# Reshaping a minibinder against a NifU domain protein

The target is a NifU N-terminal domain-containing protein from Elstera, of the NIF system for iron-sulfur cluster assembly. Its site combines an N-terminal tail and helix, a strand running into a cysteine-bearing loop, and residues from two later helices.

Target sequence: MLPYTAEIFQLSTEIPHLGHLPPPALTVTAVSPVCGSRITLSVRLAAGRVERFAWEVEACALGQASAALIGKRVVGWGATEINETAQVLETLLKSADPLPDAYDWLAPLIPARAVPQRHGSVLLPLRVFQKAF

The starting binder, a helical protein of 70 residues: QPKSYEERVIERAKELIEKGKVDEAVDYLFKDGGVYALPFLQEIQEKYGDKLSEENRKQLKEVLEHLEAQ

Backbone model:
């Protein structure tokens, strides 16, 4: 059985803010070359923090679940929060180390450890926000 | 006009089914389709369920039942 659970499918239905924002929102695109995933983000920043966003998510089911988890939380984050979350998620994917308590909401992505070829898709929601800063 | 990602996912799954590769279509939908696969998963269960392996039939049933319980 592949690591694609009913929880992963449920999360994929919960991706918030699908669409785009009109100008003056900044539009950025991130692509994962290995798996071919693509996210196009429209974002408005205020005082260096995400004020509002919309995005188009073209990713595998694990990447969609990641977008749901990140997208529900990223409003109000600045570059520090985005970069820290990306580092925590990289560690979760590449090691068996316990998640910090503050990041236990990433736990549904633990099955992605079994599919390294999909790690780019899983990280892409954070990579696209990193490009906005 | 380029096809949407959802259209591409559904088209790929239909191509596999037309070639008799129903298990491969379900595997593709689980791995790559995610939310974009949902409109087609119920159709596959109803029309092609008897052609699925026991493993894929069980997994498909579990996914659809879980989503309905939400």
């Amino acid at each position: 059985m592949l690591p694609y659970t009913a929880e992963i499918f449920q999360l994929s239905t919960e991706i918030p803010h699908l669409g785009h924002l009109p100008p003056p929102a900044l539009t950025v695109t991130a692509v994962s070359p290995v798996c071919g995933s693509r996210i196009t983000l429209s974002v408005r920043l205020a005082a260096g923090r995400v004020e509002r966003f919309a995005w188009e998510v073209e990713a595998c089911a694990l990447g969609q679940a990641s977008a749901a988890l990140i997208g529900k939380r990223v409003v109000g984050w600045g570059a520090t929060e985005i970069n820290e979350t990306a580092q925590v998620l990289e560690t979760l994917l590449k090691s068996a180390d316990p998640l910090p308590d503050a990041y236990d909401w990433l736990a549904p992505l633990i099955p992605a450890r079994a599919v390294p070829q999909r790690h780019g898709s899983v990280l892409l929601p954070l990579r696209v926000f990193q490009k906005a800063f | 006009q380029p096809k949407s990602y959802e259209e591409r996912v559904i088209e790929r799954a239909k191509e596999l089914i037309e070639k008799g590769k129903v298990d491969e279509a379900v595997d593709y939908l689980f791995k790559d389709g995610g939310v974009y696969a949902l409109p087609f998963l119920q159709e596959i269960q109803e029309k092609y369920g008897d052609k699925l392996s026991e493993e894929n039939r069980k997994q498909l049933k579990e996914v659809l039942e879980h989503l309905e319980a939400q």

None of these binders has been made or assayed, so every structure and outcome is computed. Each variant carries one or two swaps in the binder and is compared with the incumbent, the best design so far.

## The edges of the interface

First, Tyr5 goes to His and Leu38 to Met. The tyrosine rests on the target's Glu58, the leucine on its Thr13. Modelled binding drops sharply. The binder no longer settles into a reliable pose, and either swap could be responsible.

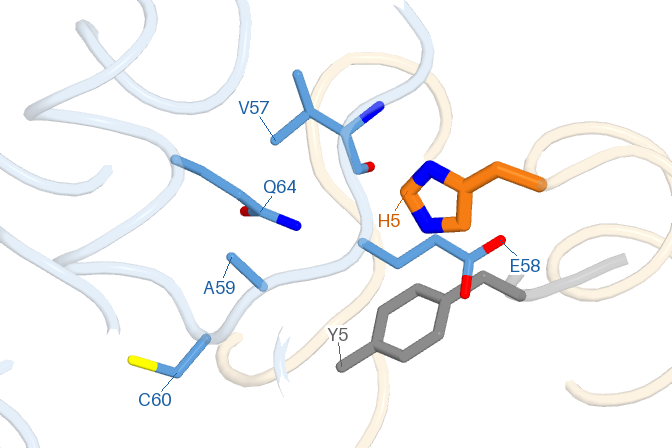
Tyr5 to His by the target's Glu58 and Ala59, with the old side chain gray, the new one orange and target residues blue. Each close-up shows one of several predicted models, with close polar atoms joined by dashes; a bond that most other predictions lack is treated as absent in the text.

The binder is next changed by Glu55 to Lys, at a helix 4 position with no lasting target contact. No net effect on binding is predicted. The lysine reaches the target's Leu2, but touching this tail apparently adds little.

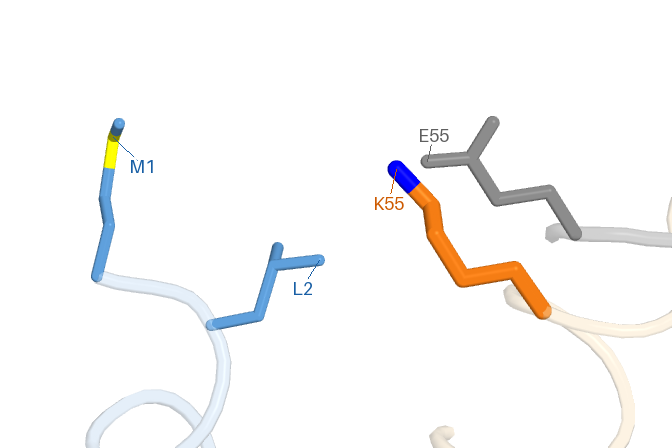
Glu55 to Lys beside the target's Met1 and Leu2.

Arg8 to Glu and Asp32 to Ser replace the salt-bridge partners of the target's Glu58 and Arg118, respectively. The predicted hold is much looser, with no dependable placement. Setting an acid opposite Glu58 could be costly, though the pair cannot be separated.

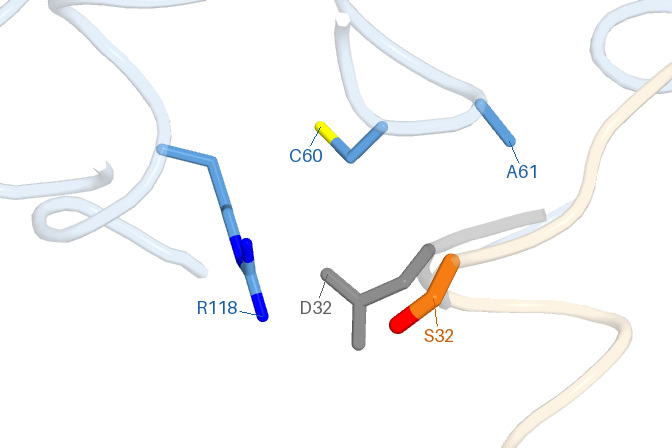
Asp32 to Ser near the target's Cys60, Ala61 and Arg118.

## The start of helix 3

Val35 to Ile enlarges a residue that lies against the target's Ser12 and Thr13 and hydrogen-bonds through its backbone to Ser12 and Gln64. The computed effect is unfavorable. Both Ser12 contacts go, and the binder's Lys31 sits close to the target's like-charged Arg118, losing its backbone bond there. The extra carbon probably nudges the binder out of position.

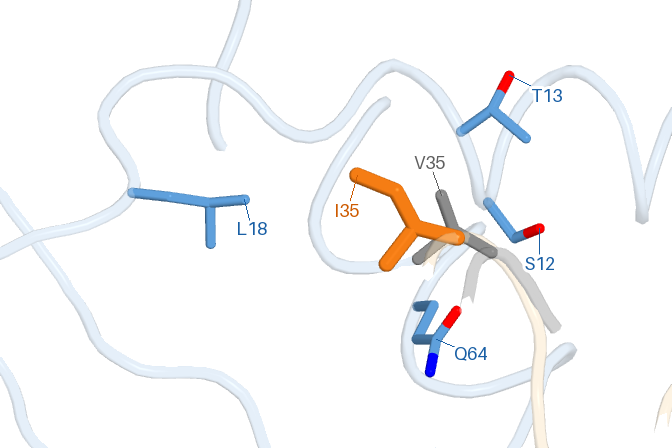
Val35 to Ile among the target's Ser12, Thr13, Leu18 and Gln64.

Val35 to Thr comes with Leu41 to Met, where the leucine leans on the target's Phe9. In the model, the pair leaves the interaction essentially alone. Both positions keep their contacts. Threonine has nearly valine's shape, which suggests that size matters more than polarity at position 35.

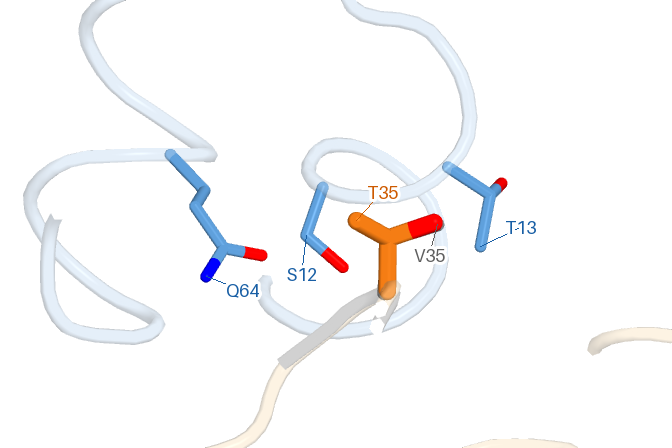
Val35 to Thr with the target's Ser12, Thr13 and Gln64.

## Around the tail and first helix of the target

Lys31 to Ile removes a side chain lying against the target's Tyr4, at a position whose backbone bonds to Ala61 and Arg118. One would expect this variant to bind about as tightly as the incumbent. Isoleucine keeps the Ala61 bond, loses the other contacts and meets the target's Leu2, apparently an even trade.

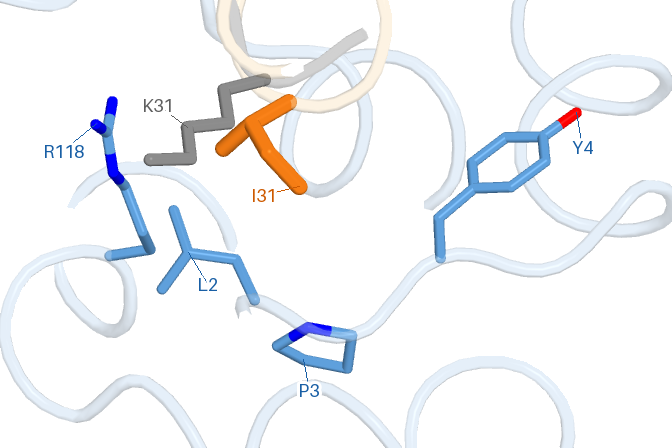
Lys31 to Ile near the target's Leu2, Tyr4 and Arg118.

His66 to Ile replaces a residue that touches the target's Ala6 and hydrogen-bonds to its Gln10. Predicted binding holds steady. Isoleucine nestles against both, while the binder's Phe30 slips off the target's Phe9. Nonpolar contact seems able to stand in for the hydrogen bond.

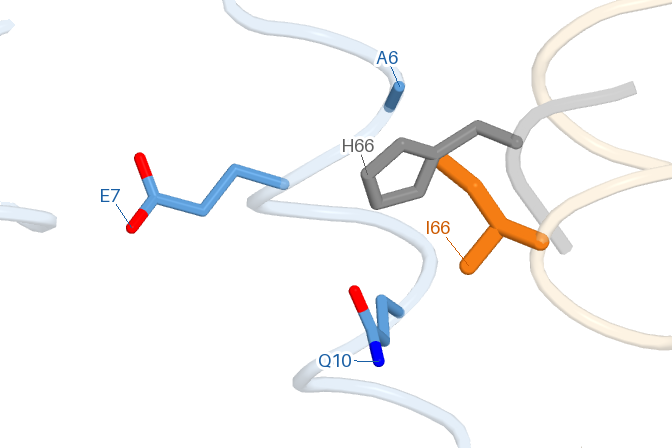
His66 to Ile facing the target's Ala6, Glu7 and Gln10.

## Along the Cys60 loop

Tyr5 to Pro and Arg8 to Met change both helix 1 residues that meet the target's Glu58, one by packing and one by charge. Severe impairment follows in the prediction, and no convincing complex forms. Proline removes the aromatic ring and may disturb the helix, while methionine cannot form a salt bridge.

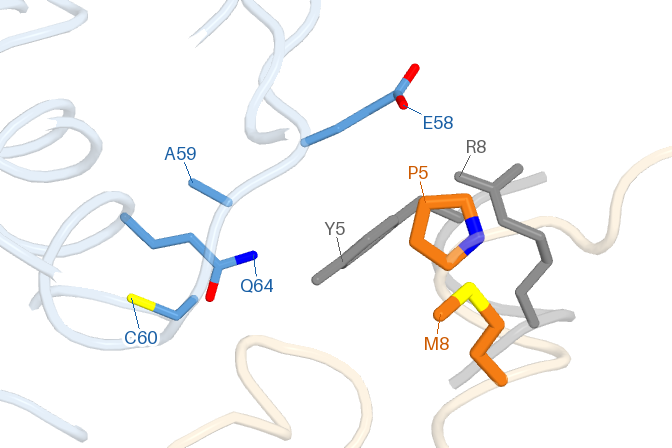
Tyr5 to Pro and Arg8 to Met by the target's Glu58, Ala59, Cys60 and Gln64.

Gly34 to Pro is paired with Leu38 to Phe. The glycine grazes the target's Phe9, Ser12, Ala61 and Gln64, and the leucine rests on its Thr13. The modelled grip is far looser and the pose uncertain. Proline may be too bulky or rigid for this turn, or phenylalanine may crowd the target's helix.

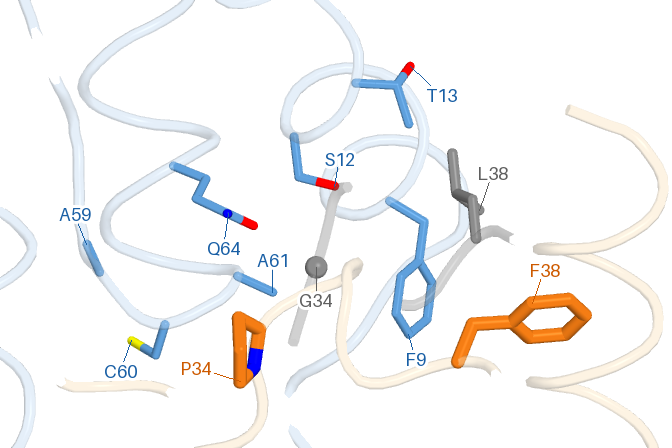
Gly34 to Pro and Leu38 to Phe near the target's Phe9, Ser12, Thr13, Ala61 and Gln64.

Lys31 to Glu reverses the charge of the residue that touches the target's Tyr4 and makes backbone bonds to its Ala61 and Arg118. The predicted effect is favorable, and this variant becomes the incumbent. Both bonds survive, the Tyr4 contact goes, and no salt bridge appears. Since neutral isoleucine gains nothing here, the likely benefit is negative charge near Arg118.

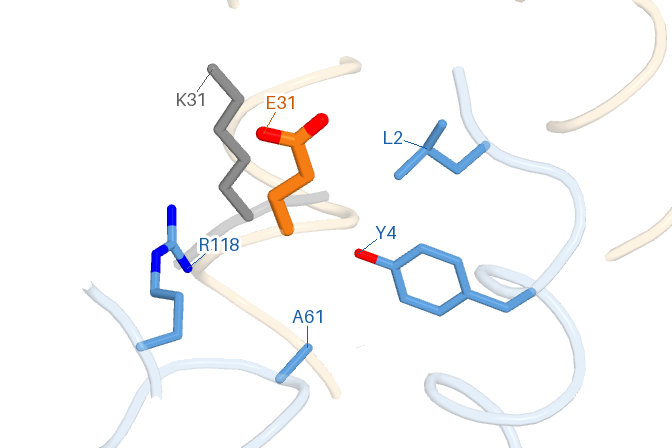
Lys31 to Glu with the target's Leu2, Tyr4, Ala61 and Arg118.

Glu31 to Asp shortens that acid, and Leu38 to Trp enlarges a residue now resting on the target's Phe9. Together they greatly weaken the computed interaction, leaving no trustworthy pose. Tryptophan may not fit, or aspartate may disturb the backbone bonds at the end of helix 2.

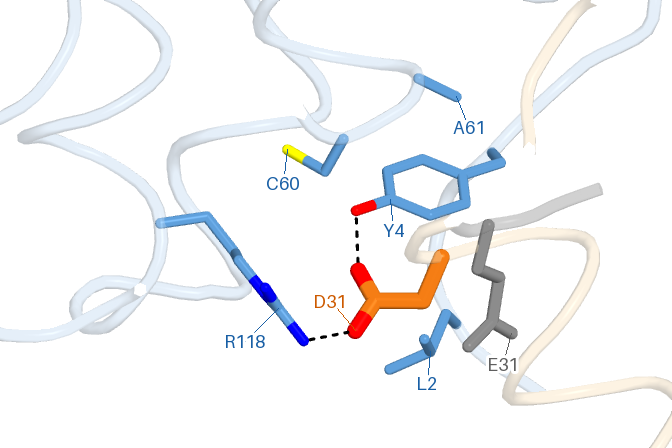
Glu31 to Asp near the target's Tyr4, Cys60, Ala61 and Arg118.

Asp32 to Met gives up the salt bridge with the target's Arg118, while Val63 to Ile enlarges a residue touching its Phe9. This variant is expected to bind much more tightly and becomes the incumbent. Met32 lies along the target's Cys60 and Arg118, Glu31 takes over the salt bridge, and Ile63 spans Ala6 and Phe9. The binder's Tyr5 and Phe30 also reach the target's Ala59 and Tyr4, respectively, though Tyr36 loses its bond to the target's Val57 backbone. Fuller nonpolar packing with the charge pairing preserved is a plausible explanation, but neither swap can claim the gain alone.

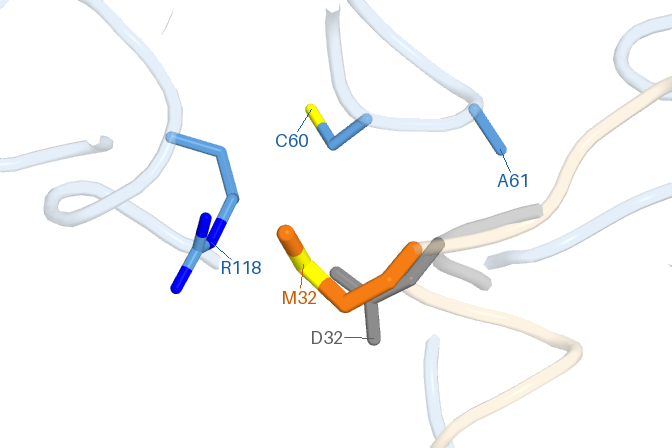
Asp32 to Met beside the target's Cys60, Ala61 and Arg118.

## The aromatic contacts

Next come Tyr5 to Met and Ile63 to Met. The tyrosine covers the target's Glu58 and Ala59 and hydrogen-bonds to the Ala59 backbone, and the isoleucine meets its Ala6 and Phe9. Binding falls steeply, per the model. Both methionines keep the packing partners, and Met5 adds the target's Cys60, but the Ala59 bond goes. The binder's Arg8 loses its salt bridge as Tyr36 regains its bond. Flexible chains may fill these places less well than stiffer ones.

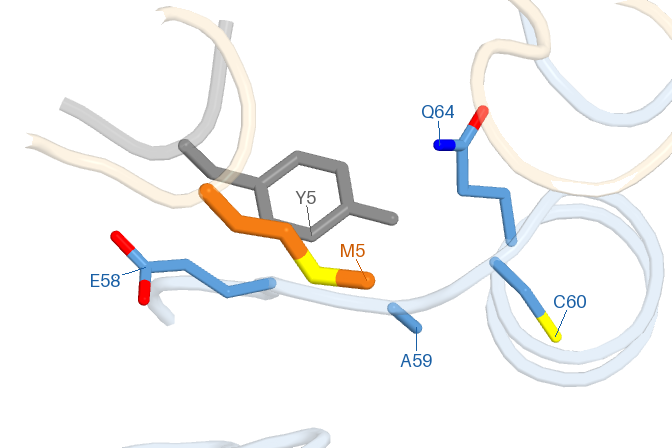
Tyr5 to Met with the target's Glu58, Ala59, Cys60 and Gln64.

Tyr5 to Trp is combined with Phe30 to Leu, where the phenylalanine contacts the target's Tyr4 and Phe9. A large impairment is predicted. Yet Trp5 keeps tyrosine's contacts and adds the target's Cys60, and Leu30 still reaches both rings. The binder's Asp27 meets the target's Leu2, and Arg8 again loses its bridge. These changes do not clearly explain so large a drop.

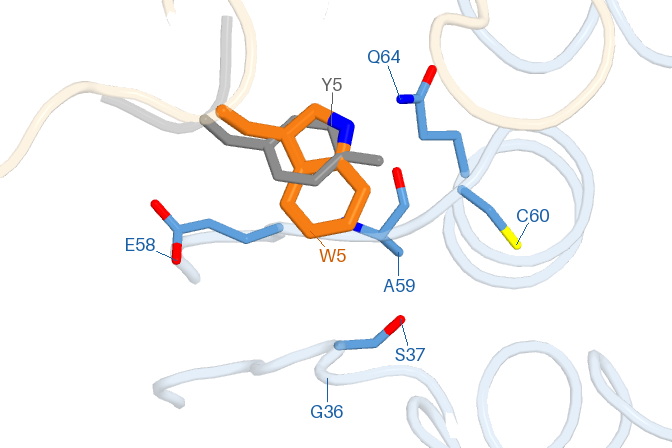
Tyr5 to Trp near the target's Gly36, Ser37, Glu58, Ala59 and Cys60.

Phe30 to Tyr adds a hydroxyl to that same ring, and Leu38 to Met replaces another neighbor of the target's Phe9. The computed hold becomes far looser. Both residues keep their partners and Asp27 again touches Leu2, so the contacts give no answer. Burying the hydroxyl could be the cost.

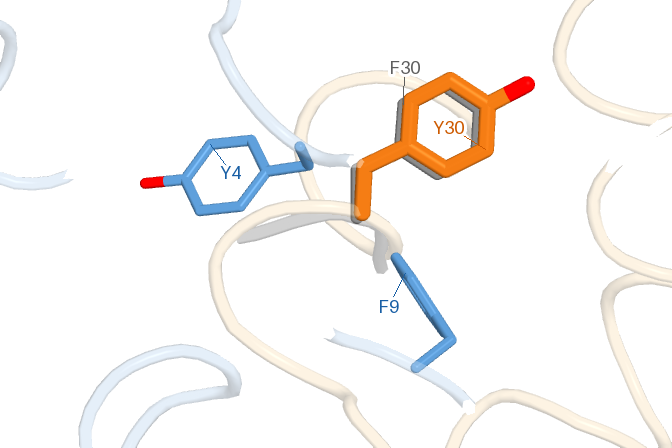
Phe30 to Tyr against the target's Tyr4 and Phe9.

Leu38 to Ile, beside the target's Phe9, comes with Phe40 to Leu, which alters a residue with no persistent target contact. The modelled effect is favorable, making this the incumbent. Ile38 only brushes the target's Phe9 and Thr13, Leu40 stays clear, and the binder's Arg8 loses its salt bridge, which therefore looks dispensable. The contacts do not explain the gain; helix 3 may simply sit better within the binder.

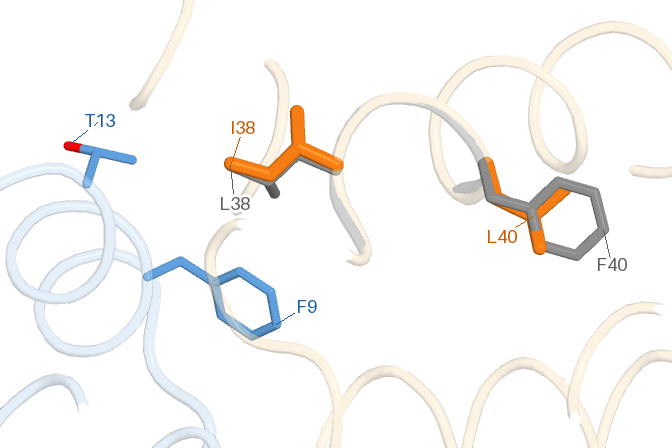
Leu38 to Ile and Phe40 to Leu, with the target's Phe9 and Thr13.

## Opposite Phe9 and Arg118

Ile63 to Thr puts a smaller, polar side chain against the target's Ala6 and Phe9. This swap alone strongly weakens the predicted interaction. Threonine touches both residues, but the backbone bonds around binder positions 32 to 34 rearrange, Phe30 leaves the target's Tyr4, and Met32 leaves its Arg118. A hydroxyl probably suits this nonpolar patch poorly.

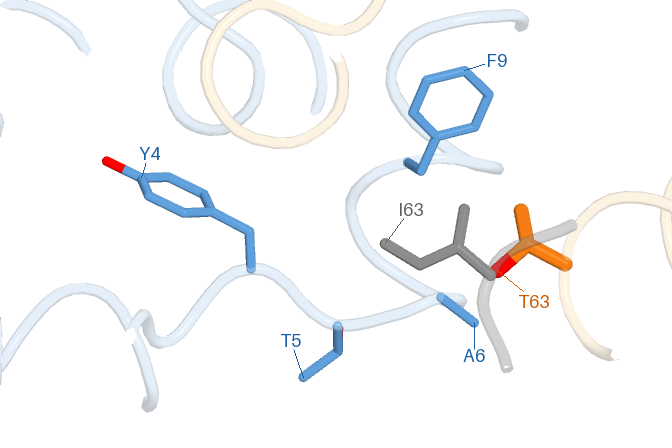
Ile63 to Thr with the target's Tyr4, Thr5, Ala6 and Phe9.

Arg8 to Lys changes a residue now without a stable target contact, and Met32 to Trp enlarges the one lying on the target's Cys60 and Arg118. One would expect much weaker binding from this variant. Lys8 stays out of contact and Trp32 keeps the same partners. The rigid indole may fit worse than methionine, although the lysine cannot be excluded.

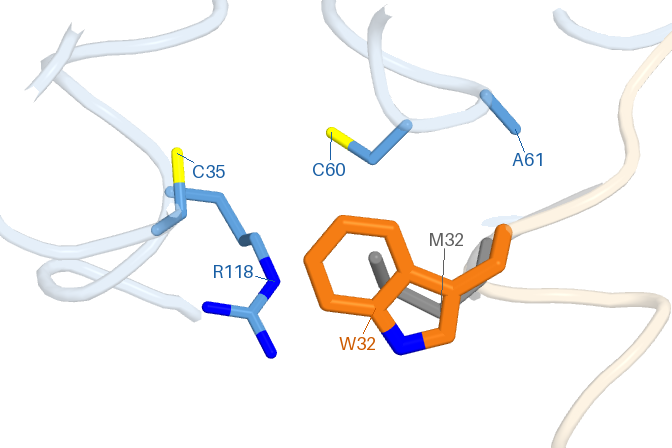
Met32 to Trp among the target's Cys35, Cys60, Ala61 and Arg118.

## What the target wants

The best design overall carries Lys31 to Glu, Asp32 to Met, Leu38 to Ile, Phe40 to Leu and Val63 to Ile. It is predicted to bind far better than the start, with a confidently modelled interface.

Final sequence: QPKSYEERVIERAKELIEKGKVDEAVDYLFEMGGVYAIPLLQEIQEKYGDKLSEENRKQLKEILEHLEAQ

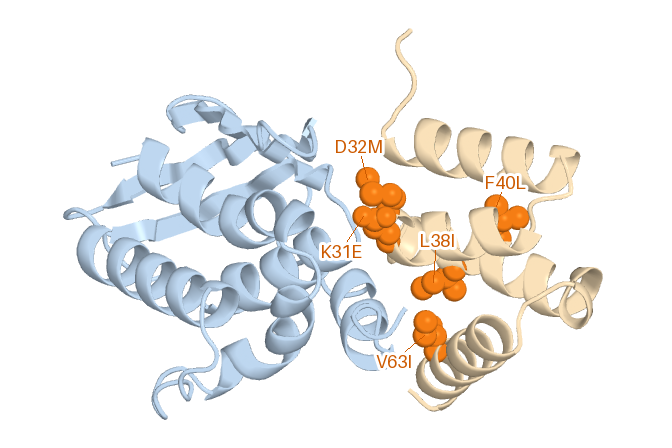
The final complex, with the target pale blue, the binder pale orange and side chains that differ from the start as orange spheres.

The predictions favor nonpolar cover for the target's Tyr4, Ala6 and Phe9, supplied by the binder's Phe30, Leu41 and Ile63. At the target's Arg118, they favor glutamate at binder position 31, with a flexible methionine at 32 that also reaches Cys60. The binder's Tyr5 fits the target's Glu58 and Ala59, and backbone groups of Glu31, Gly33 and Val35 bond to its Ala61, Gln64 and Ser12, so that turn should keep its shape. Binder positions 55 and 66 look tolerant.

The clearest things to avoid are threonine at 63 and anything larger than valine at 35. The models also disfavor replacing Tyr5 or Phe30, proline at 34, and large aromatics at 32 or 38, though that evidence comes entirely from paired swaps.